# Editing an antibody against a bacterial HTH-like domain-containing protein

Our target was a bacterial HTH-like domain-containing protein: MTINELGTALGNLYHNAQEGEAVAMIHLFGIKYAKEIKEGRYNKKEIAKAAKMPESYGTEISKGVKLAQYVTVKEKIR

We began with this antibody Fv, its heavy (HC) and light (LC) chains each numbered sequentially: VH: QVQLVQSGAEVKKPGASVKVSCKASGYTFTDSLMHWVRQAPGQRPEWMGWIFPYDGDTKYSQKFQDRVNLTRDTSASTVFMELINLRFEDTAIYYCIRQRSNMPWGQGTLVTVSS VL: EIVLTQSPLSLPVTLGQPASISCRSSQDLDPLMRQLLLNWFQQRPGQSPRRLIYKLSNRASGVPDRFSGSGSGTDFTLRISRVEAEDIGVYYCMQTFGNQYTFGQGTRLEIK

Modelled complex:
């Protein structure tokens, strides 16, 4: 996946989150796309920029990527 | 509580411009996109574009990209929508919308274009 | 650009009967969510649009349970199980994929 495709996926989760769930959606993105992020060696700040969120949220993407070793995302997100 | 408060109604002549403000409160202004949508009488709502208040980046619909300009003042938590070269067809209610699942709308600003 | 096409555009109903409104998108769904970023809005006469359903099937706060949303792929439905007089108005489907809003043409719900 390209950085723009990753940014779109993250942006859909972040910008349509319920109030209070925005950071959880960033973590969920990092879990789901951990493989693509690692293989592309993408800068997490640039993914956040492409998703139209503050670049400091790159840290939250990294937390989600680390969680992918332990958890998977539900097949249907409500 | 999230609130989006827009500037008052305007009457303009064809060829003029209009600038509508939208003041946000109750959330971190820079964490969400702000969209602008208009609705002409009897028509569906029509997306015009968004601004990202964090860095001022914008995206416009192809229909409006030559005539719309979105700006923000972060110190005042306010976005502005400017539409130039007004036509009769631009008569509509203009809304700002914060992008989140609850999607709050401003109260709307009627812009009337008449000769 | 994602285009949303509603049908019917006009829907006369009898009070107490069910109503269904269809919306079709020109593009397929966000694979991650399986649920489109599809929303339904209600616009009563003289009022601004009010959000009814978000993320395909979730009712917004204060929306009666007689309203339900469903669908998959490119085909979506808003269903009212029993129409009440307060339900008169125009209904729009709307999508937020890629932060670009698109609205359907609207369906005018009227009492026969």
């Amino acid at each position: 996946m390209t950085i723009n495709e990753l940014g779109t996926a993250l942006g859909n989760l972040y910008h349509n989150a319920q109030e209070g769930e925005a950071v959880a959606m960033i973590h969920l993105f990092g879990i789901k796309y951990a493989k693509e992020i690692k293989e592309g060696r993408y800068n997490k700040k640039e993914i956040a920029k492409a998703a139209k969120m503050p670049e400091s949220y790159g840290t939250e993407i990294s937390k989600g990527v680390k969680l992918a070793q332990y958890v998977t995302v539900k097949e249907k997100i409500r | 509580q999230v609130q989006l408060v827009q500037s008052g109604a305007e009457v303009k002549k064809p060829g003029a411009s209009v600038k509508v403000s939208c003041k946000a409160s109750g959330y971190t202004f820079t964490d969400s996109l702000m969209h602008w949508v208009r609705q002409a009488p009897g028509q569906r709502p029509e997306w015009m574009g968004w601004i990202f208040p964090y860095d001022g980046d914008t995206k416009y619909s192809q229909k409006f990209q030559d005539r719309v300009n979105l700006t923000r003042d972060t110190s005042a938590s306010t976005v502005f929508m400017e539409l130039i070269n007004l036509r009769f067809e631009d008569t509509a209610i203009y809304y700002c919308i914060r992008q989140r699942s609850n999607m709050p709308w401003g109260q709307g600003t009627l812009v009337t274009v008449s000769s | 650009e994602i285009v949303l096409t509603q049908s019917p555009l006009s829907l006369p109903v009898t009070l107490g009967q069910p109503a269904s409104i269809s919306c079709r998108s020109s593009q397929d769904l966000d694979p991650l969510m399986r649920q489109l970023l599809l929303n339904w809005f209600q616009q009563r006469p003289g009022q601004s649009p009010r959000r009814l359903i978000y993320k395909l099937s979730n009712r917004a706060s204060g929306v009666p349970d007689r309203f339900s949303g469903s669908g998959s792929g490119t085909d979506f439905t808003l269903r009212i199980s029993r129409v009440e007089a307060e339900d008169i108005g125009v209904y729009y489907c709307m999508q937020t994929f890629g932060n670009q809003y698109t609205f359907g043409q609207g369906t005018r719900l009227e009492i026969k």

Every structure and binding outcome here was computed rather than measured.

## Round 1: HC R100L

The predicted interface for HC R100L was far worse than that of the starting design, our first template. In CDR-H3, the arginine had rested against target Y14 and hydrogen-bonded to its side chain and backbone. Leucine lay against target Y14 and H15 but could not make those bonds, which probably explained the loss.

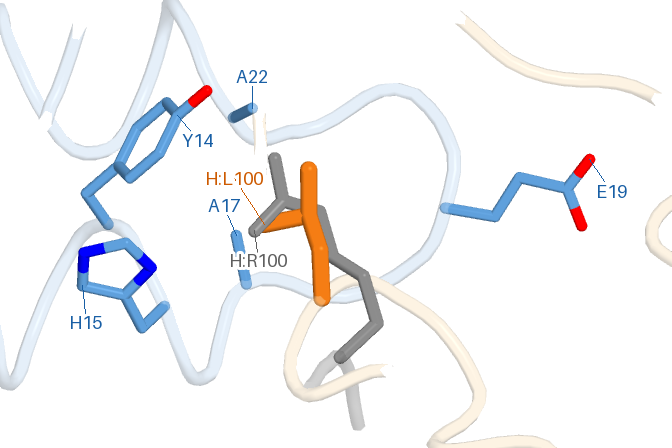
HC R100L near target Y14 and H15, with the old side chain gray, the new one orange and target residues blue. These views use one predicted model apiece and draw its polar contacts as dashes; only those that persist from model to model count as bonds in the text.

## Round 2: LC L36I

Think of LC L36I as a predicted upgrade to binding; it became the template. Neither side chain at this CDR-L1 position kept contact with the target, so any effect was presumably indirect. Elsewhere, HC D31 gained a hydrogen bond to target Y57, and LC K55 gained one to the backbone of target N16.

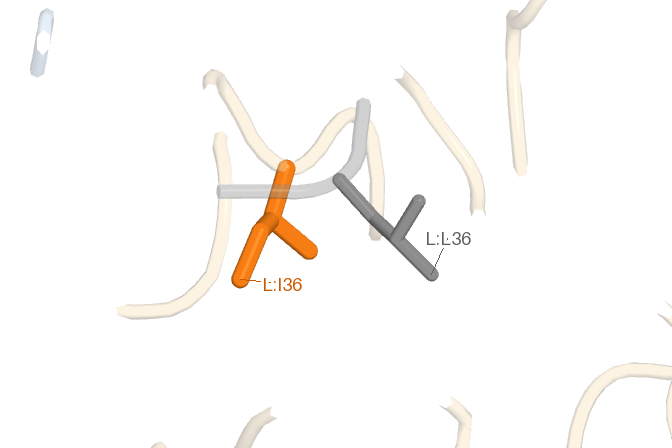
LC L36I, with no target residue near enough to draw.

## Round 3: HC F52L/LC P31E

With HC F52L/LC P31E, the binder was predicted to hold the target more firmly, and both edits went forward. In CDR-H2, the smaller leucine stayed against target M53 but let go of target K52. In CDR-L1, proline had made no lasting contact, whereas glutamate reached target N12 and hydrogen-bonded to it. A carboxylate suits that amide, but we could not credit either edit alone.

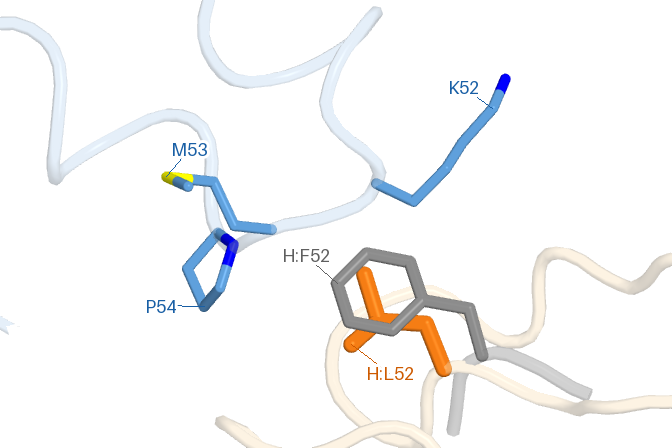
HC F52L beside target K52, M53 and P54.

## Round 4: HC R100G

The HC R100G variant was expected to bind less tightly than the template, and was dropped. Glycine gave up arginine's packing and hydrogen bonds with target Y14 and only grazed target H15 and A17. Again, a long, polar side chain seemed useful here.

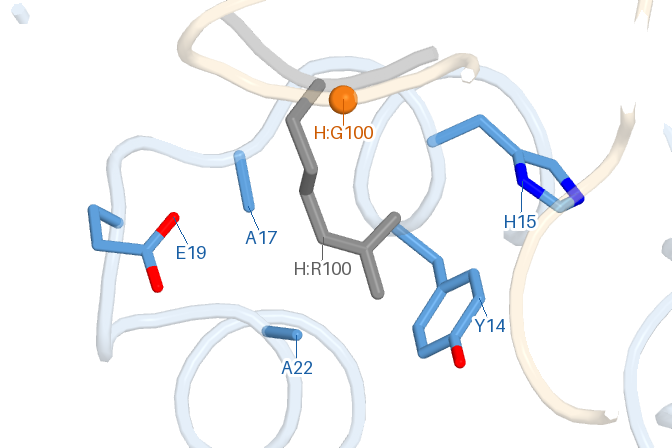
HC R100G near target Y14, H15 and A17.

## Round 5: LC T96L

The LC T96L variant showed poorer predicted binding, so the template stood. Threonine in CDR-L3 had hydrogen-bonded to target N16; leucine, lacking a hydroxyl, merely brushed target N12 and N16. LC E31 also lost its hold on target N12, suggesting a wider disturbance of this polar patch.

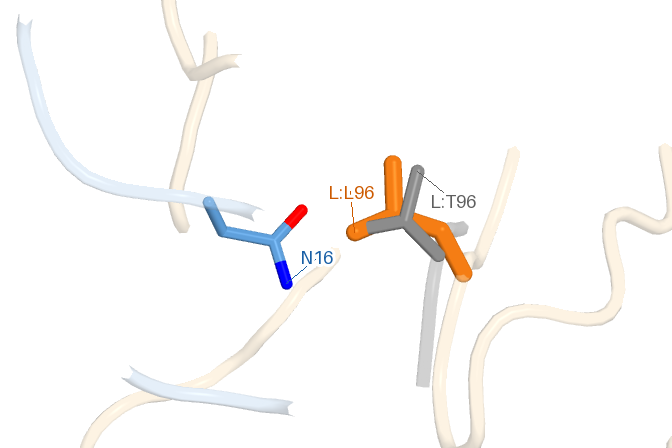
LC T96L beside target N16.

## Round 6: LC T96N

The modelled interface for LC T96N was worse than the template's, and the edit was set aside. Notice that asparagine kept the hydrogen bond to target N16, although HC R100 lost one to target Y14. With both replacements faring worse, threonine's compact, branched shape may have mattered alongside its polarity.

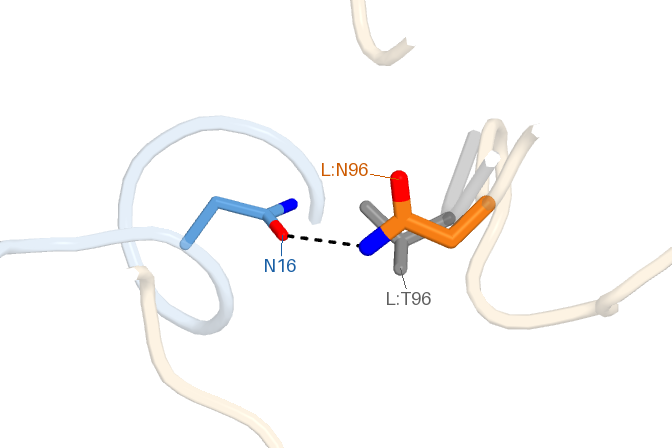
LC T96N beside target N16.

## Round 7: HC L52Y/LC N99L

HC L52Y/LC N99L amounted to a large downgrade in predicted binding and was discarded. Tyrosine kept leucine's contact with target M53, reached target K52 and bonded to both backbones. In CDR-L3, leucine sat against target H15, as asparagine had. Meanwhile, HC D31 lost target P54 and Y57, and HC R100 lost a bond to target Y14. Extra bulk or lost polarity could have shifted the fit, but neither edit was tested alone.

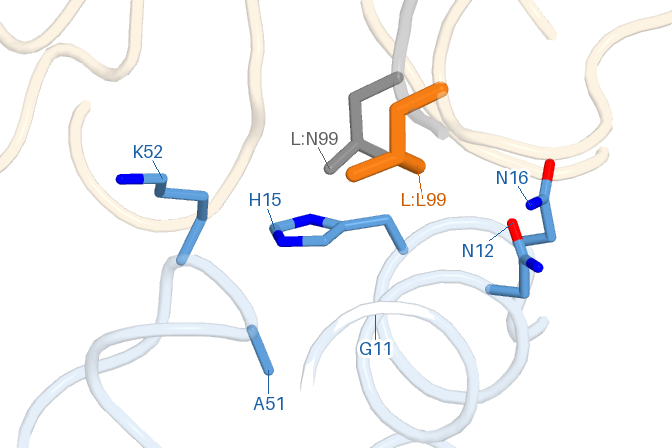
LC N99L near target N12, H15 and N16.

## Round 8: LC N58E

With LC N58E, the modelled binder held the target less firmly, leaving the template in place. Asparagine in CDR-L2 had hydrogen-bonded to target R78. You might expect glutamate to form a salt bridge there, but it scarcely met the arginine, and LC E31 lost target N12. Opposite charge alone apparently was not enough.

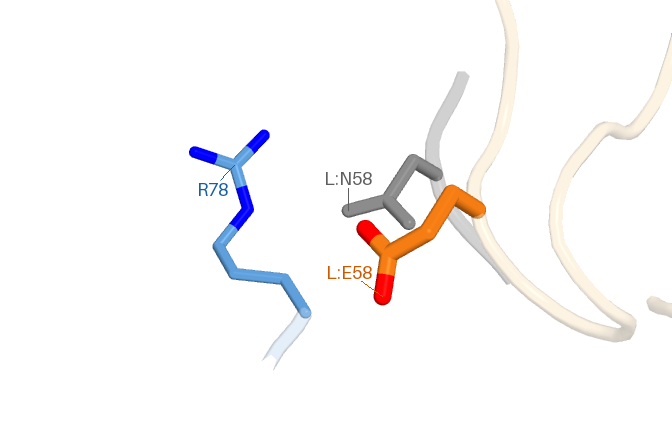
LC N58E beside target R78.

## Round 9: LC R34L

LC R34L was expected to bind about as tightly as the template and was not kept. This CDR-L1 position traded contact with target K76 for target L13, K32 and I77. Lost hydrogen bonds, from HC R100 to target Y14 and from LC E31 to target N12, may have offset the new hydrophobic packing.

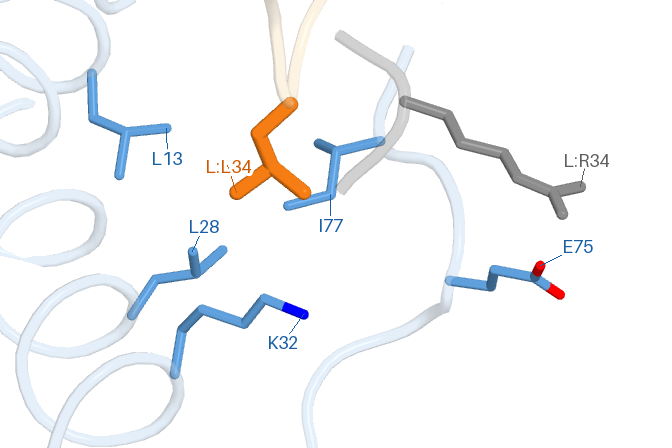
LC R34L near target L13, K32 and I77, with the old binder laid onto the new pose.

## Round 10: HC Q99S

The HC Q99S variant showed better predicted binding and became the template. Glutamine in CDR-H3 had simply leaned on target H15, while serine hydrogen-bonded to it. Next door, HC R100 settled against target H15 and A22, perhaps helped by the smaller neighbour. These gains seemingly outweighed losses that included the salt bridge from HC R98 to target E19.

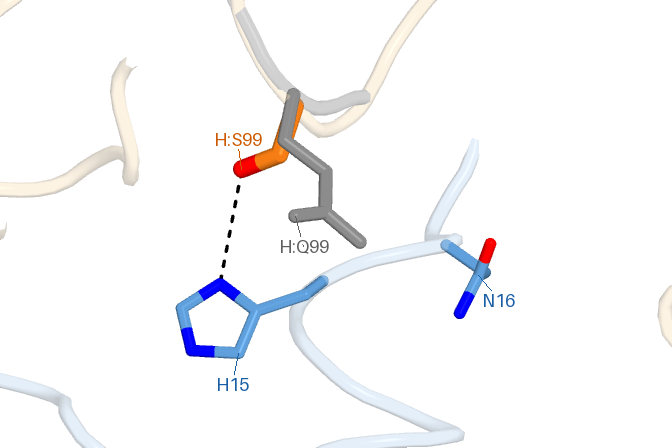
HC Q99S beside target H15 and N16.

## Round 11: LC Y54D

The computed interface for LC Y54D was about equal to that of the template, which stayed. This framework tyrosine had rested on target Q18, which the shorter aspartate hardly reached. That contact appeared dispensable.

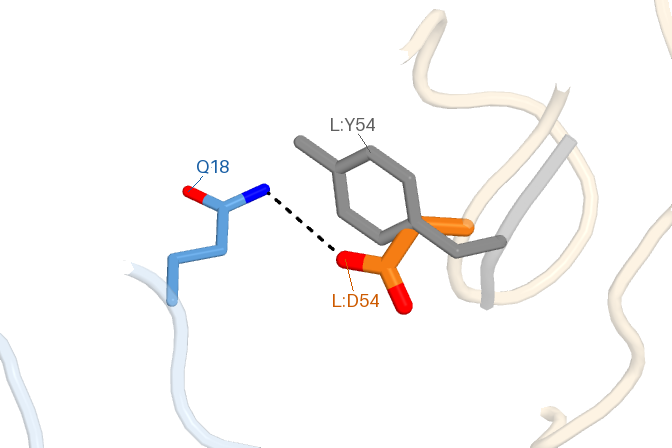
LC Y54D beside target Q18.

## Round 12: LC Y54W

Think of LC Y54W as roughly neutral for predicted binding; it was not adopted. Tryptophan preserved tyrosine's contact with target Q18, and HC R98 regained its salt bridge to target E19. The position seemed to tolerate very different sizes.

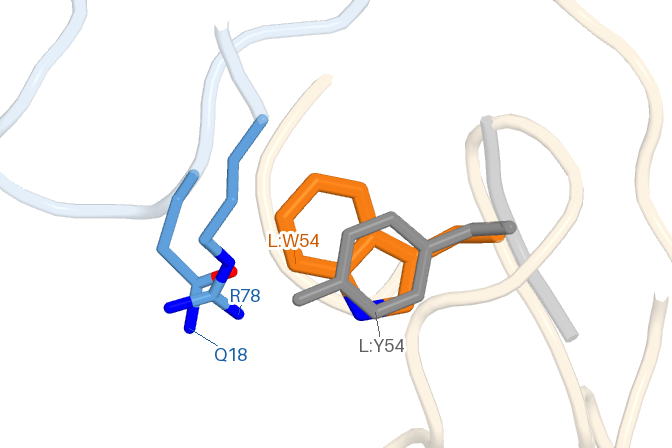
LC Y54W near target Q18 and R78.

## Round 13: HC L52N/HC R100G

With HC L52N/HC R100G, the binder was predicted to hold on about as firmly, and the template remained. Asparagine exchanged packing against target K52 and M53 for a bond to that lysine's backbone. Glycine lost arginine's side-chain contacts but retained a backbone bond to target H15.

Why had glycine cost more in round 4? The asparagine might have compensated here, or HC S99 might have made arginine less necessary. The paired edits left that open.

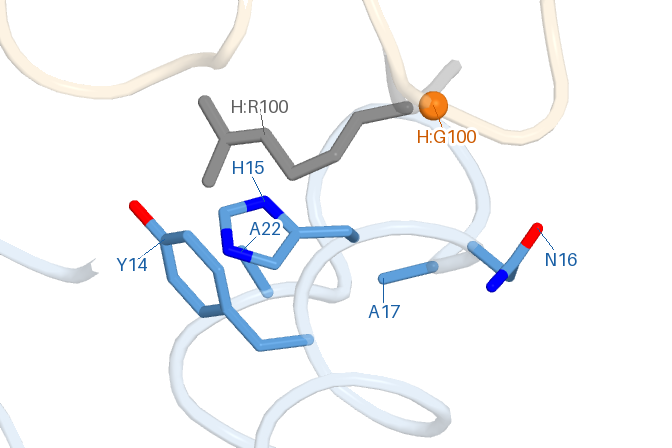
HC R100G near target Y14, H15 and A22.

## Round 14: HC W50Y/LC N58W

Taken together, HC W50Y/LC N58W was expected to bind about as tightly as the template, and neither edit was retained. In CDR-H2, tyrosine took over tryptophan's contact with target K52. The new LC tryptophan lay against target R78, bonding to its backbone instead of its side chain. Possibly cancelling any gain, LC R34 approached the likewise positive target K32, and LC M33 lost its backbone bond to target I77.

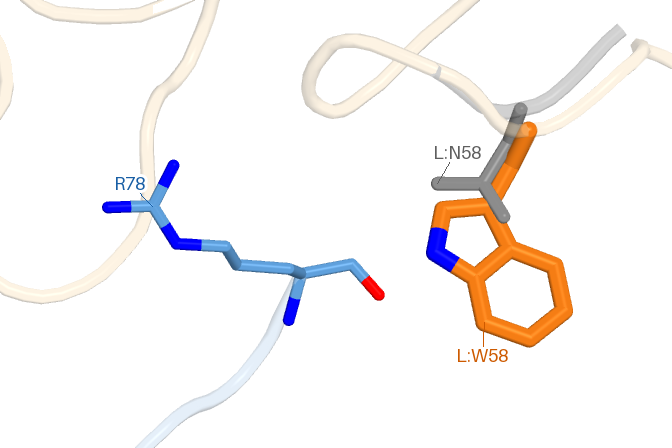
LC N58W beside target R78.

## Round 15: LC R34Y

The LC R34Y variant showed essentially unchanged predicted binding and was left behind. Arginine had touched target K76; tyrosine spread over target L28, K32 and V73 through I77, bonding to the backbone of target K74. But LC L32 and M33 lost contacts, so the loop seemed to swap one grip for another.

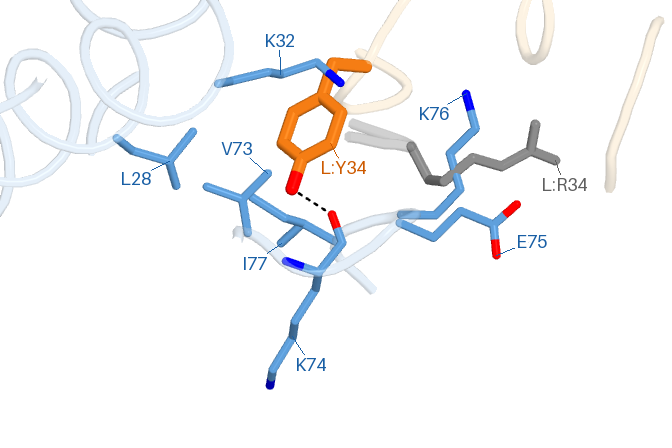
LC R34Y among target L28, K32 and V73 through I77.

## Round 16: LC Q35R

The predicted interface for LC Q35R roughly matched that of the template, which was kept. In CDR-L1, arginine extended glutamine's contact with target I77 to target L13 and R78. CDR-H3 both gained and lost contacts, and the wider reach brought no evident benefit.

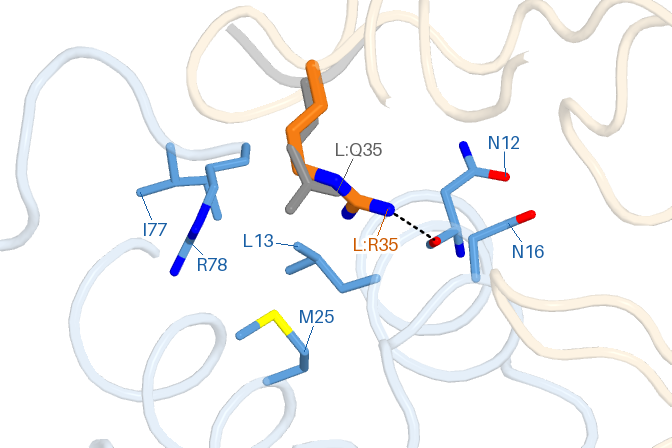
LC Q35R near target L13, I77 and R78.

## What this target wanted

The best design came from round 10, carried HC F52L/HC Q99S/LC P31E/LC L36I, and was predicted to bind far better than the start, with a confidently modelled interface: VH: QVQLVQSGAEVKKPGASVKVSCKASGYTFTDSLMHWVRQAPGQRPEWMGWILPYDGDTKYSQKFQDRVNLTRDTSASTVFMELINLRFEDTAIYYCIRSRSNMPWGQGTLVTVSS VL: EIVLTQSPLSLPVTLGQPASISCRSSQDLDELMRQILLNWFQQRPGQSPRRLIYKLSNRASGVPDRFSGSGSGTDFTLRISRVEAEDIGVYYCMQTFGNQYTFGQGTRLEIK

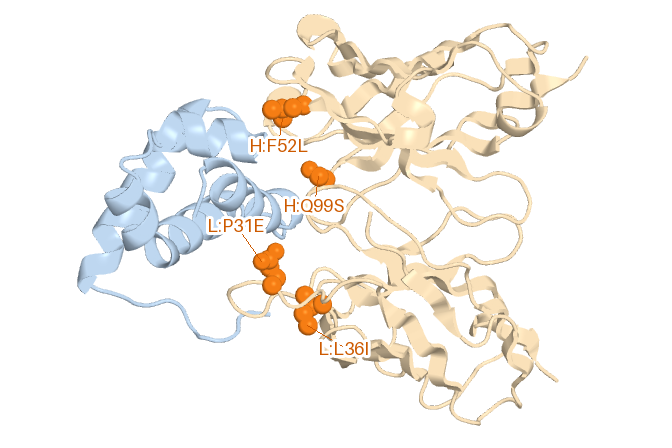
The final complex, with the target pale blue, the binder pale orange and side chains changed from the start as orange spheres.

So what should you take away? The predictions favored well-fitted polar partners for target N12 through E19: a small serine at HC 99 for target H15, threonine at LC 96 for target N16, and arginine at HC 100 for target Y14, although one paired variant managed without that arginine. They also favored isoleucine at LC 36 and, as a pair, glutamate at LC 31 with leucine at HC 52.

Around that centre, HC W50, L52 and Y54 offered hydrophobic surfaces to target K52 through P54, while acidic HC D57 and D31 met target K52 and Y57, respectively. LC M33 nestled against target L13, V73 and I77, and LC N58 bonded to target R78.

The predictions argued against replacing LC T96, removing HC R100 on its own, placing glutamate at LC 58, or combining HC L52Y with LC N99L. They were largely indifferent to the edits at LC 34, 35 and 54, even those that touched more of the target.